# Side-chain changes in a nanobody directed at a sigma-70 region 4 protein

The target is an RNA polymerase sigma-70 region 4 domain-containing protein.

Target sequence: MDTVGAELHAFLIQLGKKPDCVSHKTAHYVEHILHLLSADDEETLLHFYGIFGHRQETLKSLADERKISMEELAAQIAKHLRQLAITPEWQMVKNLIHPQ

Starting nanobody, numbered sequentially along the chain: QVQLQESGGGLVQAGGSLTLSCAVSGLTLSNYNMGWFRQAPGKEREFVAAIRGSDGTTYYTDSVKGRFTISRDNAKNTVFLQMNSLKPEDTAVYYCAANYLDWEELLQNLNFYDYWGQGTQVTVSS

Computed backbone of the complex, before any changes:
């Protein structure tokens, strides 16, 4: 994972483990940021991280469902994280994130 | 077809040692992160140790640091868990697992492991 998307990636992992690690307001902003992606790309992240009520799925399971390789899906996920991490919306939310 | 097969479990007295092996087929160890997890009766499966495929970096849960060592032999496609100074609390079924993603934050999280073995029982008597 390159440095551009690393903070967002780490936050989404934590959000999947402990959904209440942030306030409801902050969670709402994060969910809004995911809407900047296409519906299909957003659904991939929601299931990969298991966030906002979505069942977590492994890389293999998601790749099989989409009939692409795990390598191709991993590259897509990394691209989506990078795209979101450069947005002004994510930069603002980083100031709202608190340790759980 | 990917297969992971654990062996080397058994009954051992507290303070003793065991070596677990995980024979891997259908994947190349240097391309995967390999982990050991364990599940005691009535408890959730928990992380024990992992070895990063790309650089061999190792990770351990706190309760096993200094007692357990994960290693691998890429030529034999085999992963090992050397368990020393065993305690009754180490009693569990031990599982080998493989994770394709070389993303450090995922190595201790069982939900991101793609392939699993059937497990081997380790019982430590007091």
């Amino acid at each position: 994972m390159d440095t551009v998307g690393a903070e967002l990636h780490a936050f989404l992992i934590q959000l999947g483990k402990k959904p209440d690690c942030v306030s409801h307001k902050t969670a709402h902003y994060v969910e809004h940021i995911l809407h900047l992606l296409s519906a299909d790309d957003e659904e991939t992240l929601l299931h990969f991280y298991g966030i906002f009520g979505h069942r977590q799925e492994t890389l293999k399971s998601l790749a099989d469902e989409r009939k692409i390789s795990m390598e191709e899906l991993a590259a897509q996920i990394a691209k989506h994280l990078r795209q979101l991490a450069i947005t002004p919306e994510w930069q603002m939310v980083k100031n709202l994130i608190h340790p759980q | 077809q990917v297969q992971l097969q654990e062996s080397g479990g058994g009954l051992v007295q507290a303070g003793g040692s065991l070596t677990l092996s995980c024979a891997v087929s259908g994947l190349t160890l240097s391309n995967y992160n390999m982990g050991w997890f364990r599940q005691a009766p009535g408890k959730e499966r928990e992380f024990v140790a992992a070895i990063r495929g790309s650089d061999g970096t190792t990770y351990y849960t706190d309760s096993v640091k200094g007692r357990f060592t994960i290693s691998r032999d890429n030529a034999k496609n085999t992963v090992f868990l050397q368990m020393n100074s065993l305690k009754p609390e180490d009693t569990a079924v031990y599982y080998c697992a493989a994770n394709y993603l070389d993303w450090e934050e995922l190595l201790q999280n069982l939900n991101f492991y793609d392939y699993w073995g059937q497990g081997t029982q380790v019982t430590v008597s007091s």

All structures are models, and the effect of each change on binding is computed rather than measured.

## Asn111→Leu/Asp114→Phe

In CDR3 of the starting nanobody, the first parent, Asn111 makes a backbone hydrogen bond to target Gln56, while Asp114 lies against target Lys60 and hydrogen-bonds to its backbone. With leucine and phenylalanine in their places, predicted affinity falls sharply. The mutant cannot be placed reliably on the target. Phenylalanine lacks the carboxylate that suits a backbone amide and a nearby lysine, though either change could be responsible.

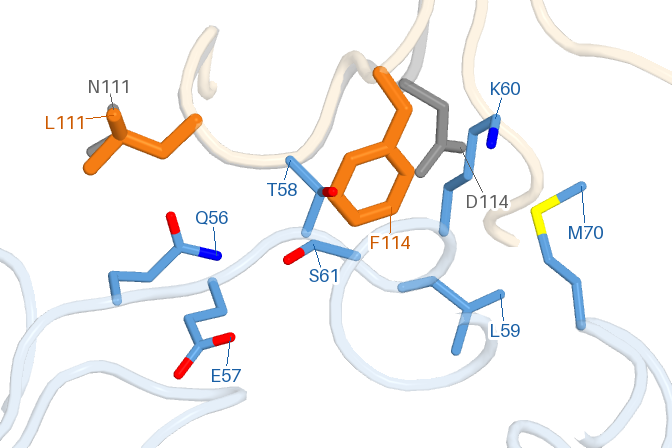
Asn111→Leu/Asp114→Phe is overlaid on the parent's pose near target Gln56, Leu59 and Lys60, with old side chains gray, new ones orange and target residues blue. Only one of the repeated predictions is pictured each time, with dashes for its possible hydrogen bonds; the text follows the consensus of the predictions, so the two can differ.

## Leu106→Val/Phe112→Asn

This mutant shortens CDR3 Leu106, which contacts target His9 and Ile13, and substitutes an amide for the ring of Phe112, which rests on target Phe48. It is expected to be a much weaker binder than the parent. No dependable bound arrangement emerges, plausibly because both changes withdraw nonpolar surface from the target's helices.

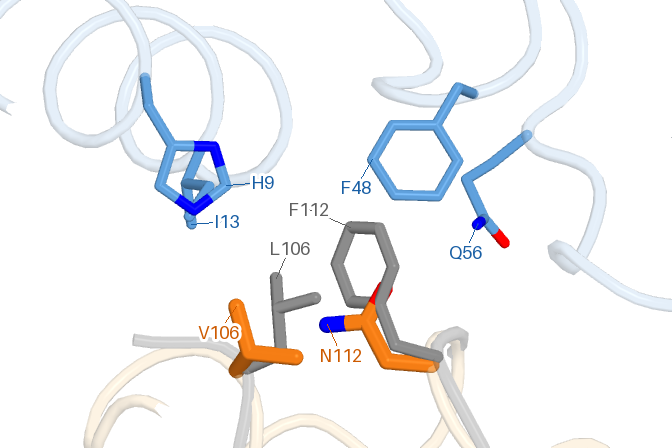
Leu106→Val/Phe112→Asn is superimposed on the parent's pose beside target His9, Ile13, Phe48 and Gln56.

## Tyr100→Trp/Leu106→Met

CDR3 Tyr100, which lies across target Leu59, Met70 and Glu71, becomes tryptophan, and Leu106, against target His9 and Ile13, becomes methionine. The pair underperforms badly in silico, and its position on the target is uncertain. The larger ring or the more flexible methionine may fit poorly, despite the similar chemistry.

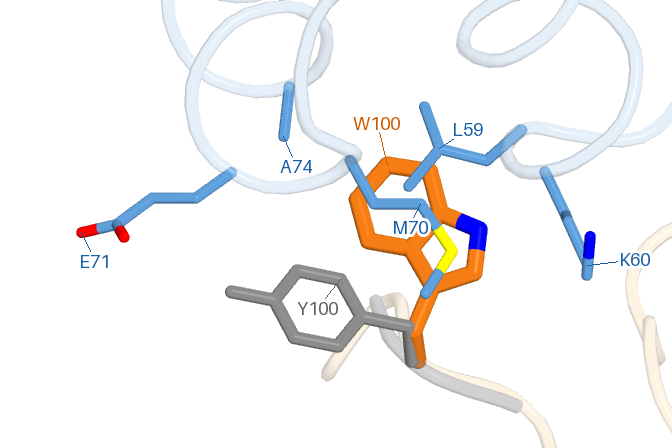
Tyr100→Trp is laid onto the parent's pose among target Leu59, Met70, Glu71 and Ala74.

## Asn31→Lys/Asn33→Ala

Lysine and alanine replace two CDR1 asparagines, neither of which touches the target consistently. Predicted affinity rises, and this mutant becomes the parent. The new residues also make no lasting contact, but CDR3 Trp103 gains target Ala78 and loses target Phe48. An indirect effect on loop shape is possible, although the contacts do not explain the gain or assign it to either change.

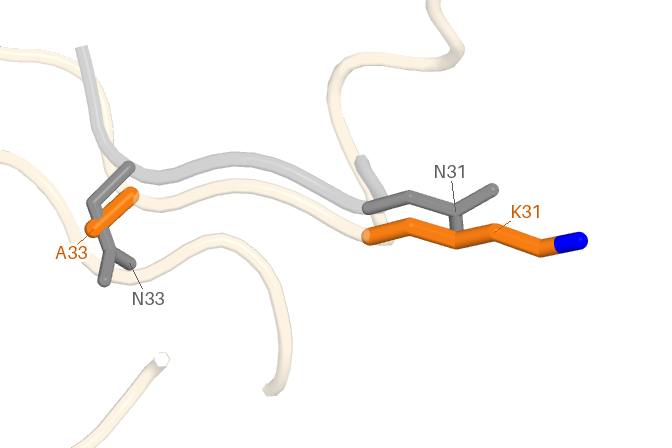
Asn31→Lys/Asn33→Ala is shown with no target residue near enough to draw.

## Asn111→Leu/Tyr115→Leu

Leucines replace CDR3 Asn111, with its backbone hydrogen bond to target Gln56, and Tyr115, which leans on target Lys60. The result is a large fall in predicted affinity, with no trustworthy model of the complex. Losing the aromatic face beside the lysine may matter, as may disturbing the loop at position 111.

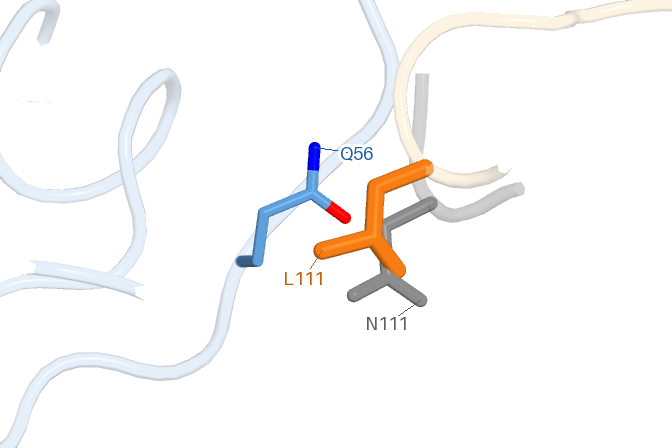
Asn111→Leu appears next to target Gln56.

## Glu105→Ile

CDR3 Glu105, which sits against His9 and Ile13 on a target helix, is changed to isoleucine. The mutant underperforms the parent in silico. Isoleucine keeps target Ile13 and reaches Ala10 but gives up His9. An acidic group probably suits the polar histidine ring, and nonpolar contact seems not to make up fully for its removal.

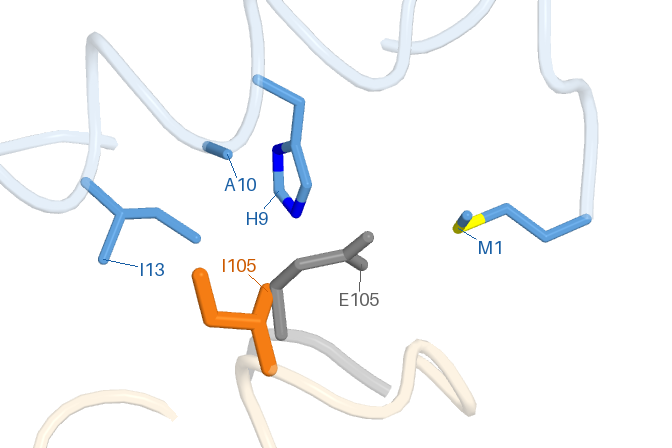
Glu105→Ile is shown with target Met1, His9, Ala10 and Ile13.

## Phe112→Leu/Asp114→Trp

In the parent, Phe112 touches target Ile13 and Phe48, and Asp114 rests on target Lys60 while hydrogen-bonding to the backbone of Leu59 and Lys60. Changing them to leucine and tryptophan is expected to give a far weaker binder. The mutant has no well-defined binding mode. Loss of the ring at 112 and loss of the hydrogen-bond acceptor at 114 are both plausible causes.

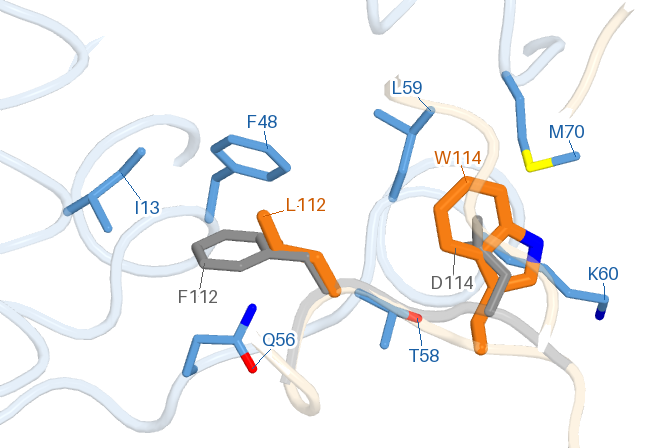
Phe112→Leu/Asp114→Trp is overlaid on the parent's pose near target Ile13, Phe48, Leu59 and Lys60.

## Tyr32→Leu/Asp114→Ser

CDR1 Tyr32, which only grazes target Met70, becomes leucine, and Asp114, bonded to the backbone of target Leu59 and Lys60, becomes serine. Predicted affinity drops steeply, and the complex cannot be modelled with confidence. Serine may be too short to keep the hydrogen bonds, and it has no charge to complement the lysine, but the tyrosine's loss could also contribute.

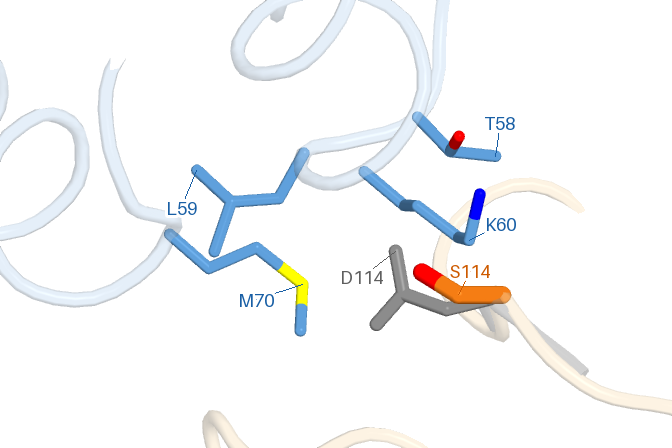
Asp114→Ser is superimposed on the parent's pose beside target Thr58, Leu59, Lys60 and Met70.

## Leu29→Phe

CDR1 Leu29, which has no persistent target contact, is enlarged to phenylalanine. Predicted affinity is essentially unchanged, and the parent is retained. The ring makes no steady contact either, which probably explains why the extra bulk matters little.

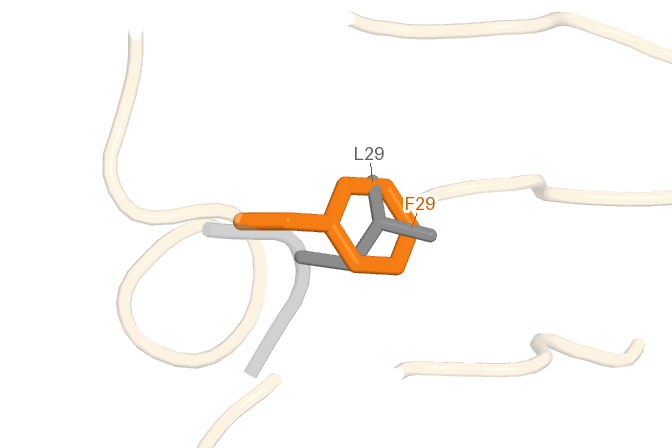
Leu29→Phe is shown with no target residue within drawing distance.

## Glu105→Ala

Here the nanobody's Glu105, against target His9 and Ile13, is trimmed to alanine. This mutant underperforms by a wide margin in silico. Alanine hardly reaches either residue. It removes both charge and bulk, which may be why it costs more than isoleucine does.

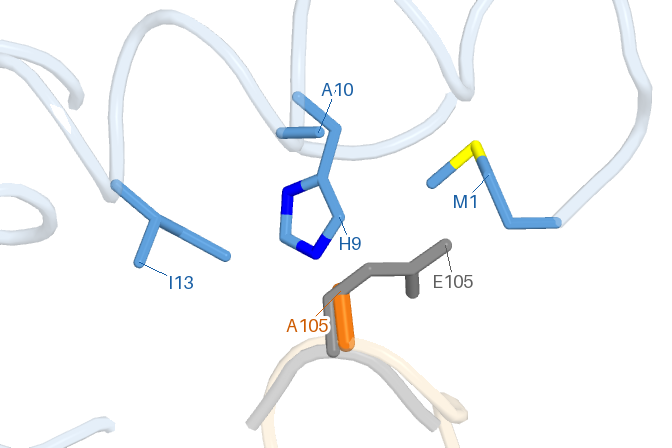
Glu105→Ala is drawn with target Met1, His9, Ala10 and Ile13.

## Asn109→Leu

CDR3 Asn109, in marginal contact with target Ile13 and Lys17, becomes leucine. The mutant is expected to be a stronger binder and is carried forward as the parent. Leucine touches the same residues just as lightly, so the contacts alone do not explain the gain. A nonpolar side chain may be a better neighbor for the isoleucine and the hydrocarbon stem of the lysine.

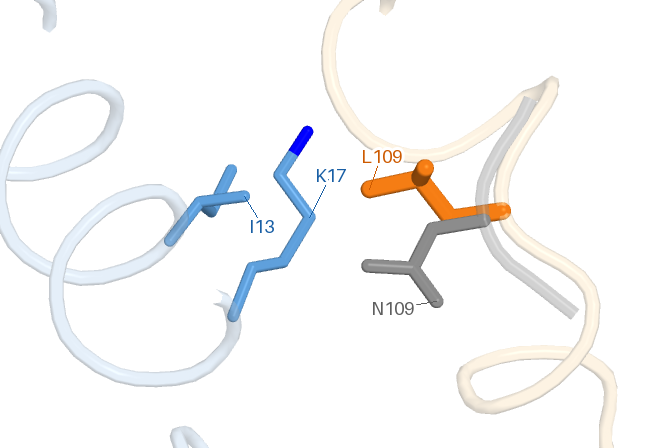
Asn109→Leu appears beside target Ile13 and Lys17.

## Leu101→Val

Valine replaces CDR3 Leu101, which sits among target Phe48, Leu59 and Ala74. A large fall in predicted affinity follows. Valine retains only Leu59, although the nanobody's Leu106 now meets target Phe48. The shorter, β-branched side chain apparently cannot span this hydrophobic patch.

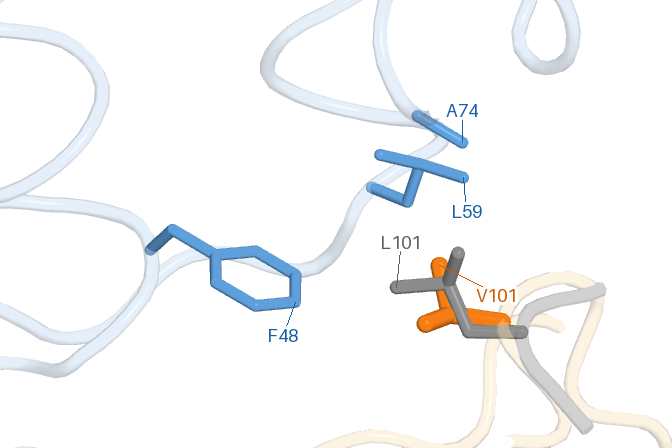
Leu101→Val is shown among target Phe48, Leu59 and Ala74.

## Glu105→Ala/Leu109→Gln

This mutant puts alanine at Glu105, which contacts target His9 and Ile13, and glutamine at Leu109, which brushes target Ile13 and Lys17. It greatly underperforms the parent in silico. Gln109 settles against Ile13, while Ala105 keeps only faint contact with His9 and Ile13. The alanine is very costly alone in the previous parent and could account for the result, leaving the effect of glutamine unclear.

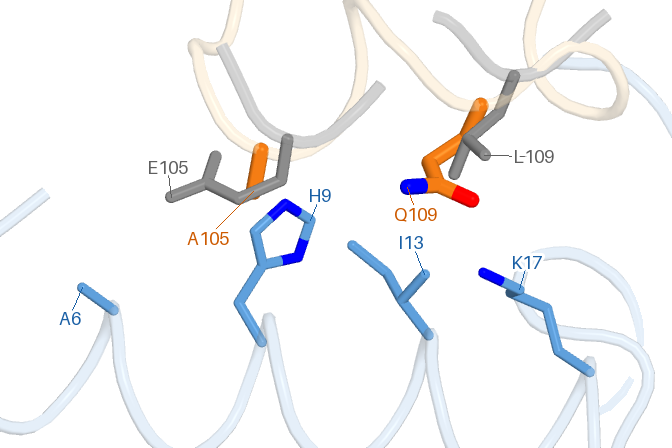
Glu105→Ala/Leu109→Gln is drawn with target Ala6, His9, Ile13 and Lys17.

## Asn99→Leu

Asn99, near the start of CDR3 and without a stable target contact, is changed to leucine. The mutant outperforms the parent in silico and takes its place. Leu99 has no steady contact of its own, but Trp103 gains target Leu81 and Leu101 loses target Leu59. These shifts suggest that the leucine acts indirectly, perhaps by altering how the loop sits.

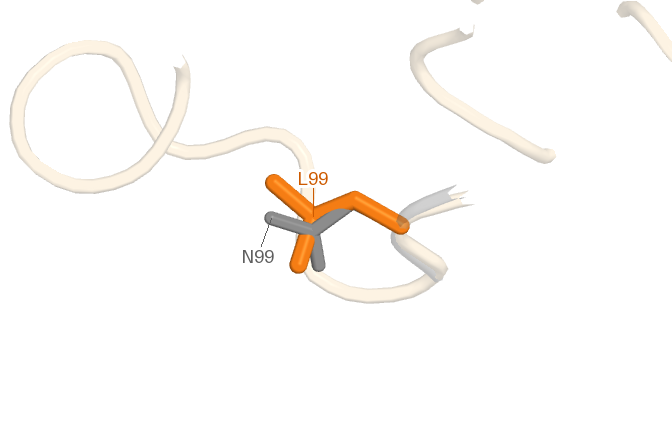
Asn99→Leu is shown without target residues, as none lies close enough.

## Glu105→Asp

The parent's Glu105, now in contact with target His9 alone, is shortened to aspartate. Predicted affinity holds about level, and glutamate is kept. Aspartate touches both His9 and Ile13 of the target. Taken with the isoleucine and alanine mutants, this suggests that the carboxylate matters more than exact length.

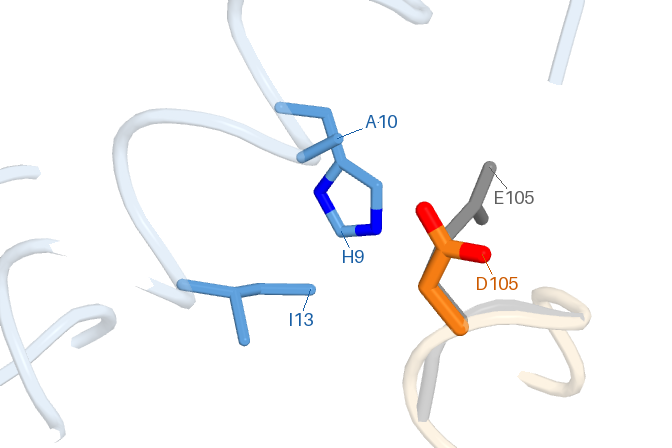
Glu105→Asp appears with target His9, Ala10 and Ile13.

## Phe112→Thr

Threonine replaces the nanobody's Phe112, whose ring lies against target Phe48. The mutant is expected to bind far more weakly. Thr112 loses Phe48 and only skims target Gln56 and Thr58. A new hydrogen bond from Glu105 to target His9 seems insufficient to offset the missing aromatic contact.

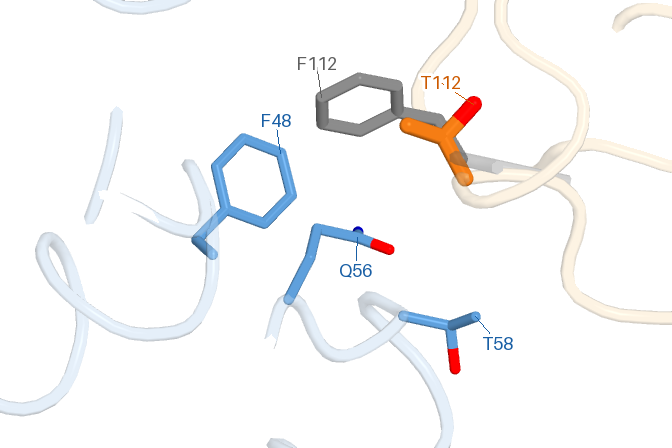
Phe112→Thr is shown near target Phe48, Gln56 and Thr58.

## Phe112→Leu

The same partner of target Phe48, Phe112, becomes leucine, this time with no accompanying change. Predicted affinity falls heavily, even though leucine still contacts Phe48 and adds target Gln56. Hydrophobicity alone therefore appears inadequate, and the size or flat face of the ring probably matters.

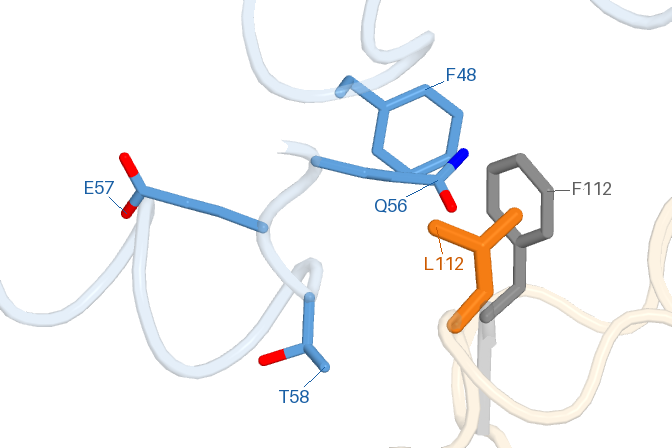
Phe112→Leu is drawn beside target Phe48, Gln56, Glu57 and Thr58.

## Leu109→Thr/Asn111→Leu

Threonine replaces Leu109, which in this parent rests on target Ile13, and leucine replaces Asn111, now only in light contact with target Gln56 and Thr58. In silico, the pair underperforms severely. Thr109 contacts and hydrogen-bonds to target Lys17, Leu111 keeps the same light contacts, and Phe112 gains target Ile13. Lost nonpolar contact at 109 may contribute. Asn111→Leu is also suspect, since every mutant carrying it fares much worse, but it is never tested alone.

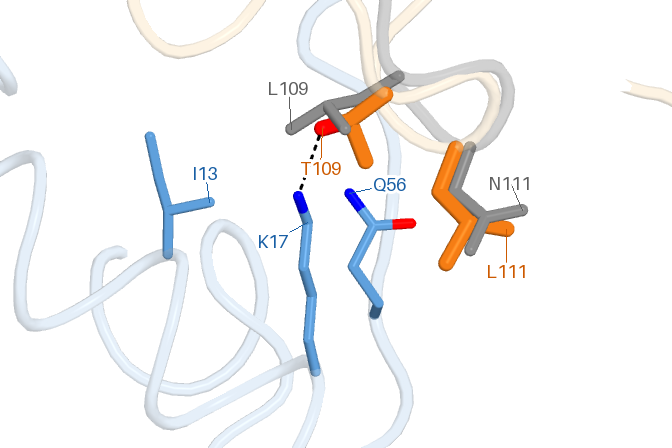
Leu109→Thr/Asn111→Leu is shown with target Ile13, Lys17 and Gln56.

## Phe112→Ser

The parent's Phe112, against target Phe48, is reduced to serine. A much weaker binder is expected. Ser112 makes only glancing contact with target Gln56 and Thr58, and although Glu105 gains a hydrogen bond to target His9, Tyr100 and Leu101 both lose target Ala74. The ring may thus help seat other parts of CDR3 as well.

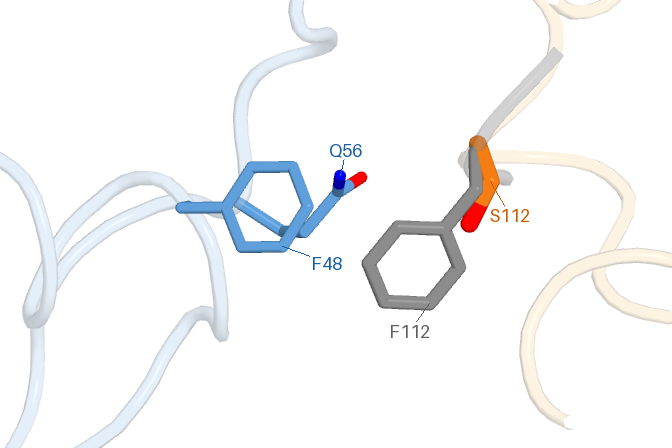
Phe112→Ser appears beside target Phe48 and Gln56.

## Asn31→Lys/Asn33→Ala/Asn99→Leu/Asn109→Leu

The best design overall combines these four changes. Its predicted affinity is far above that of the starting nanobody, and its interface is modelled with confidence.

Final sequence: QVQLQESGGGLVQAGGSLTLSCAVSGLTLSKYAMGWFRQAPGKEREFVAAIRGSDGTTYYTDSVKGRFTISRDNAKNTVFLQMNSLKPEDTAVYYCAALYLDWEELLQLLNFYDYWGQGTQVTVSS

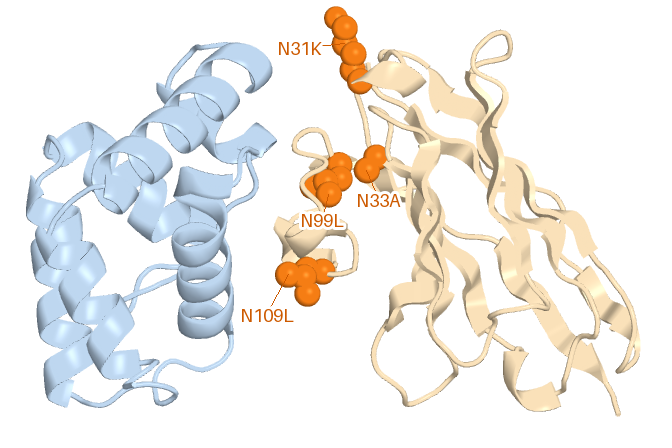
The whole final complex is shown with the target pale blue, the nanobody pale orange and the side chains that differ from the start as orange spheres.

The predictions favor a binder whose CDR3 covers the target's helices with large nonpolar side chains. The clearest preferences lie around target Phe48, which calls for phenylalanine at binder position 112 and the reach of leucine at 101. Tyr100 covers target Leu59, Met70, Glu71 and Ala74, while Trp103 meets target Met1, His9, Ile77, Ala78 and Leu81. Leu106 and Leu109 both lie against target Ile13, with leucine preferred to asparagine at 109. Trp103 is never varied, and Tyr100 and Leu106 change only in double mutants, so their individual requirements are less certain.

Among the binder's polar positions, the predictions favor either acidic residue at 105, beside target His9. On the evidence of double mutants, they also favor keeping Asp114 against the backbone of target Leu59 and Lys60, Asn111 near target Gln56, and Tyr32 and Tyr115 by target Met70. Away from direct contact, they favor leucine at 99 and the Lys31/Ala33 pair. The changes to avoid are smaller, nonaromatic residues at 112, valine at 101 and nonpolar replacements for the acid at 105.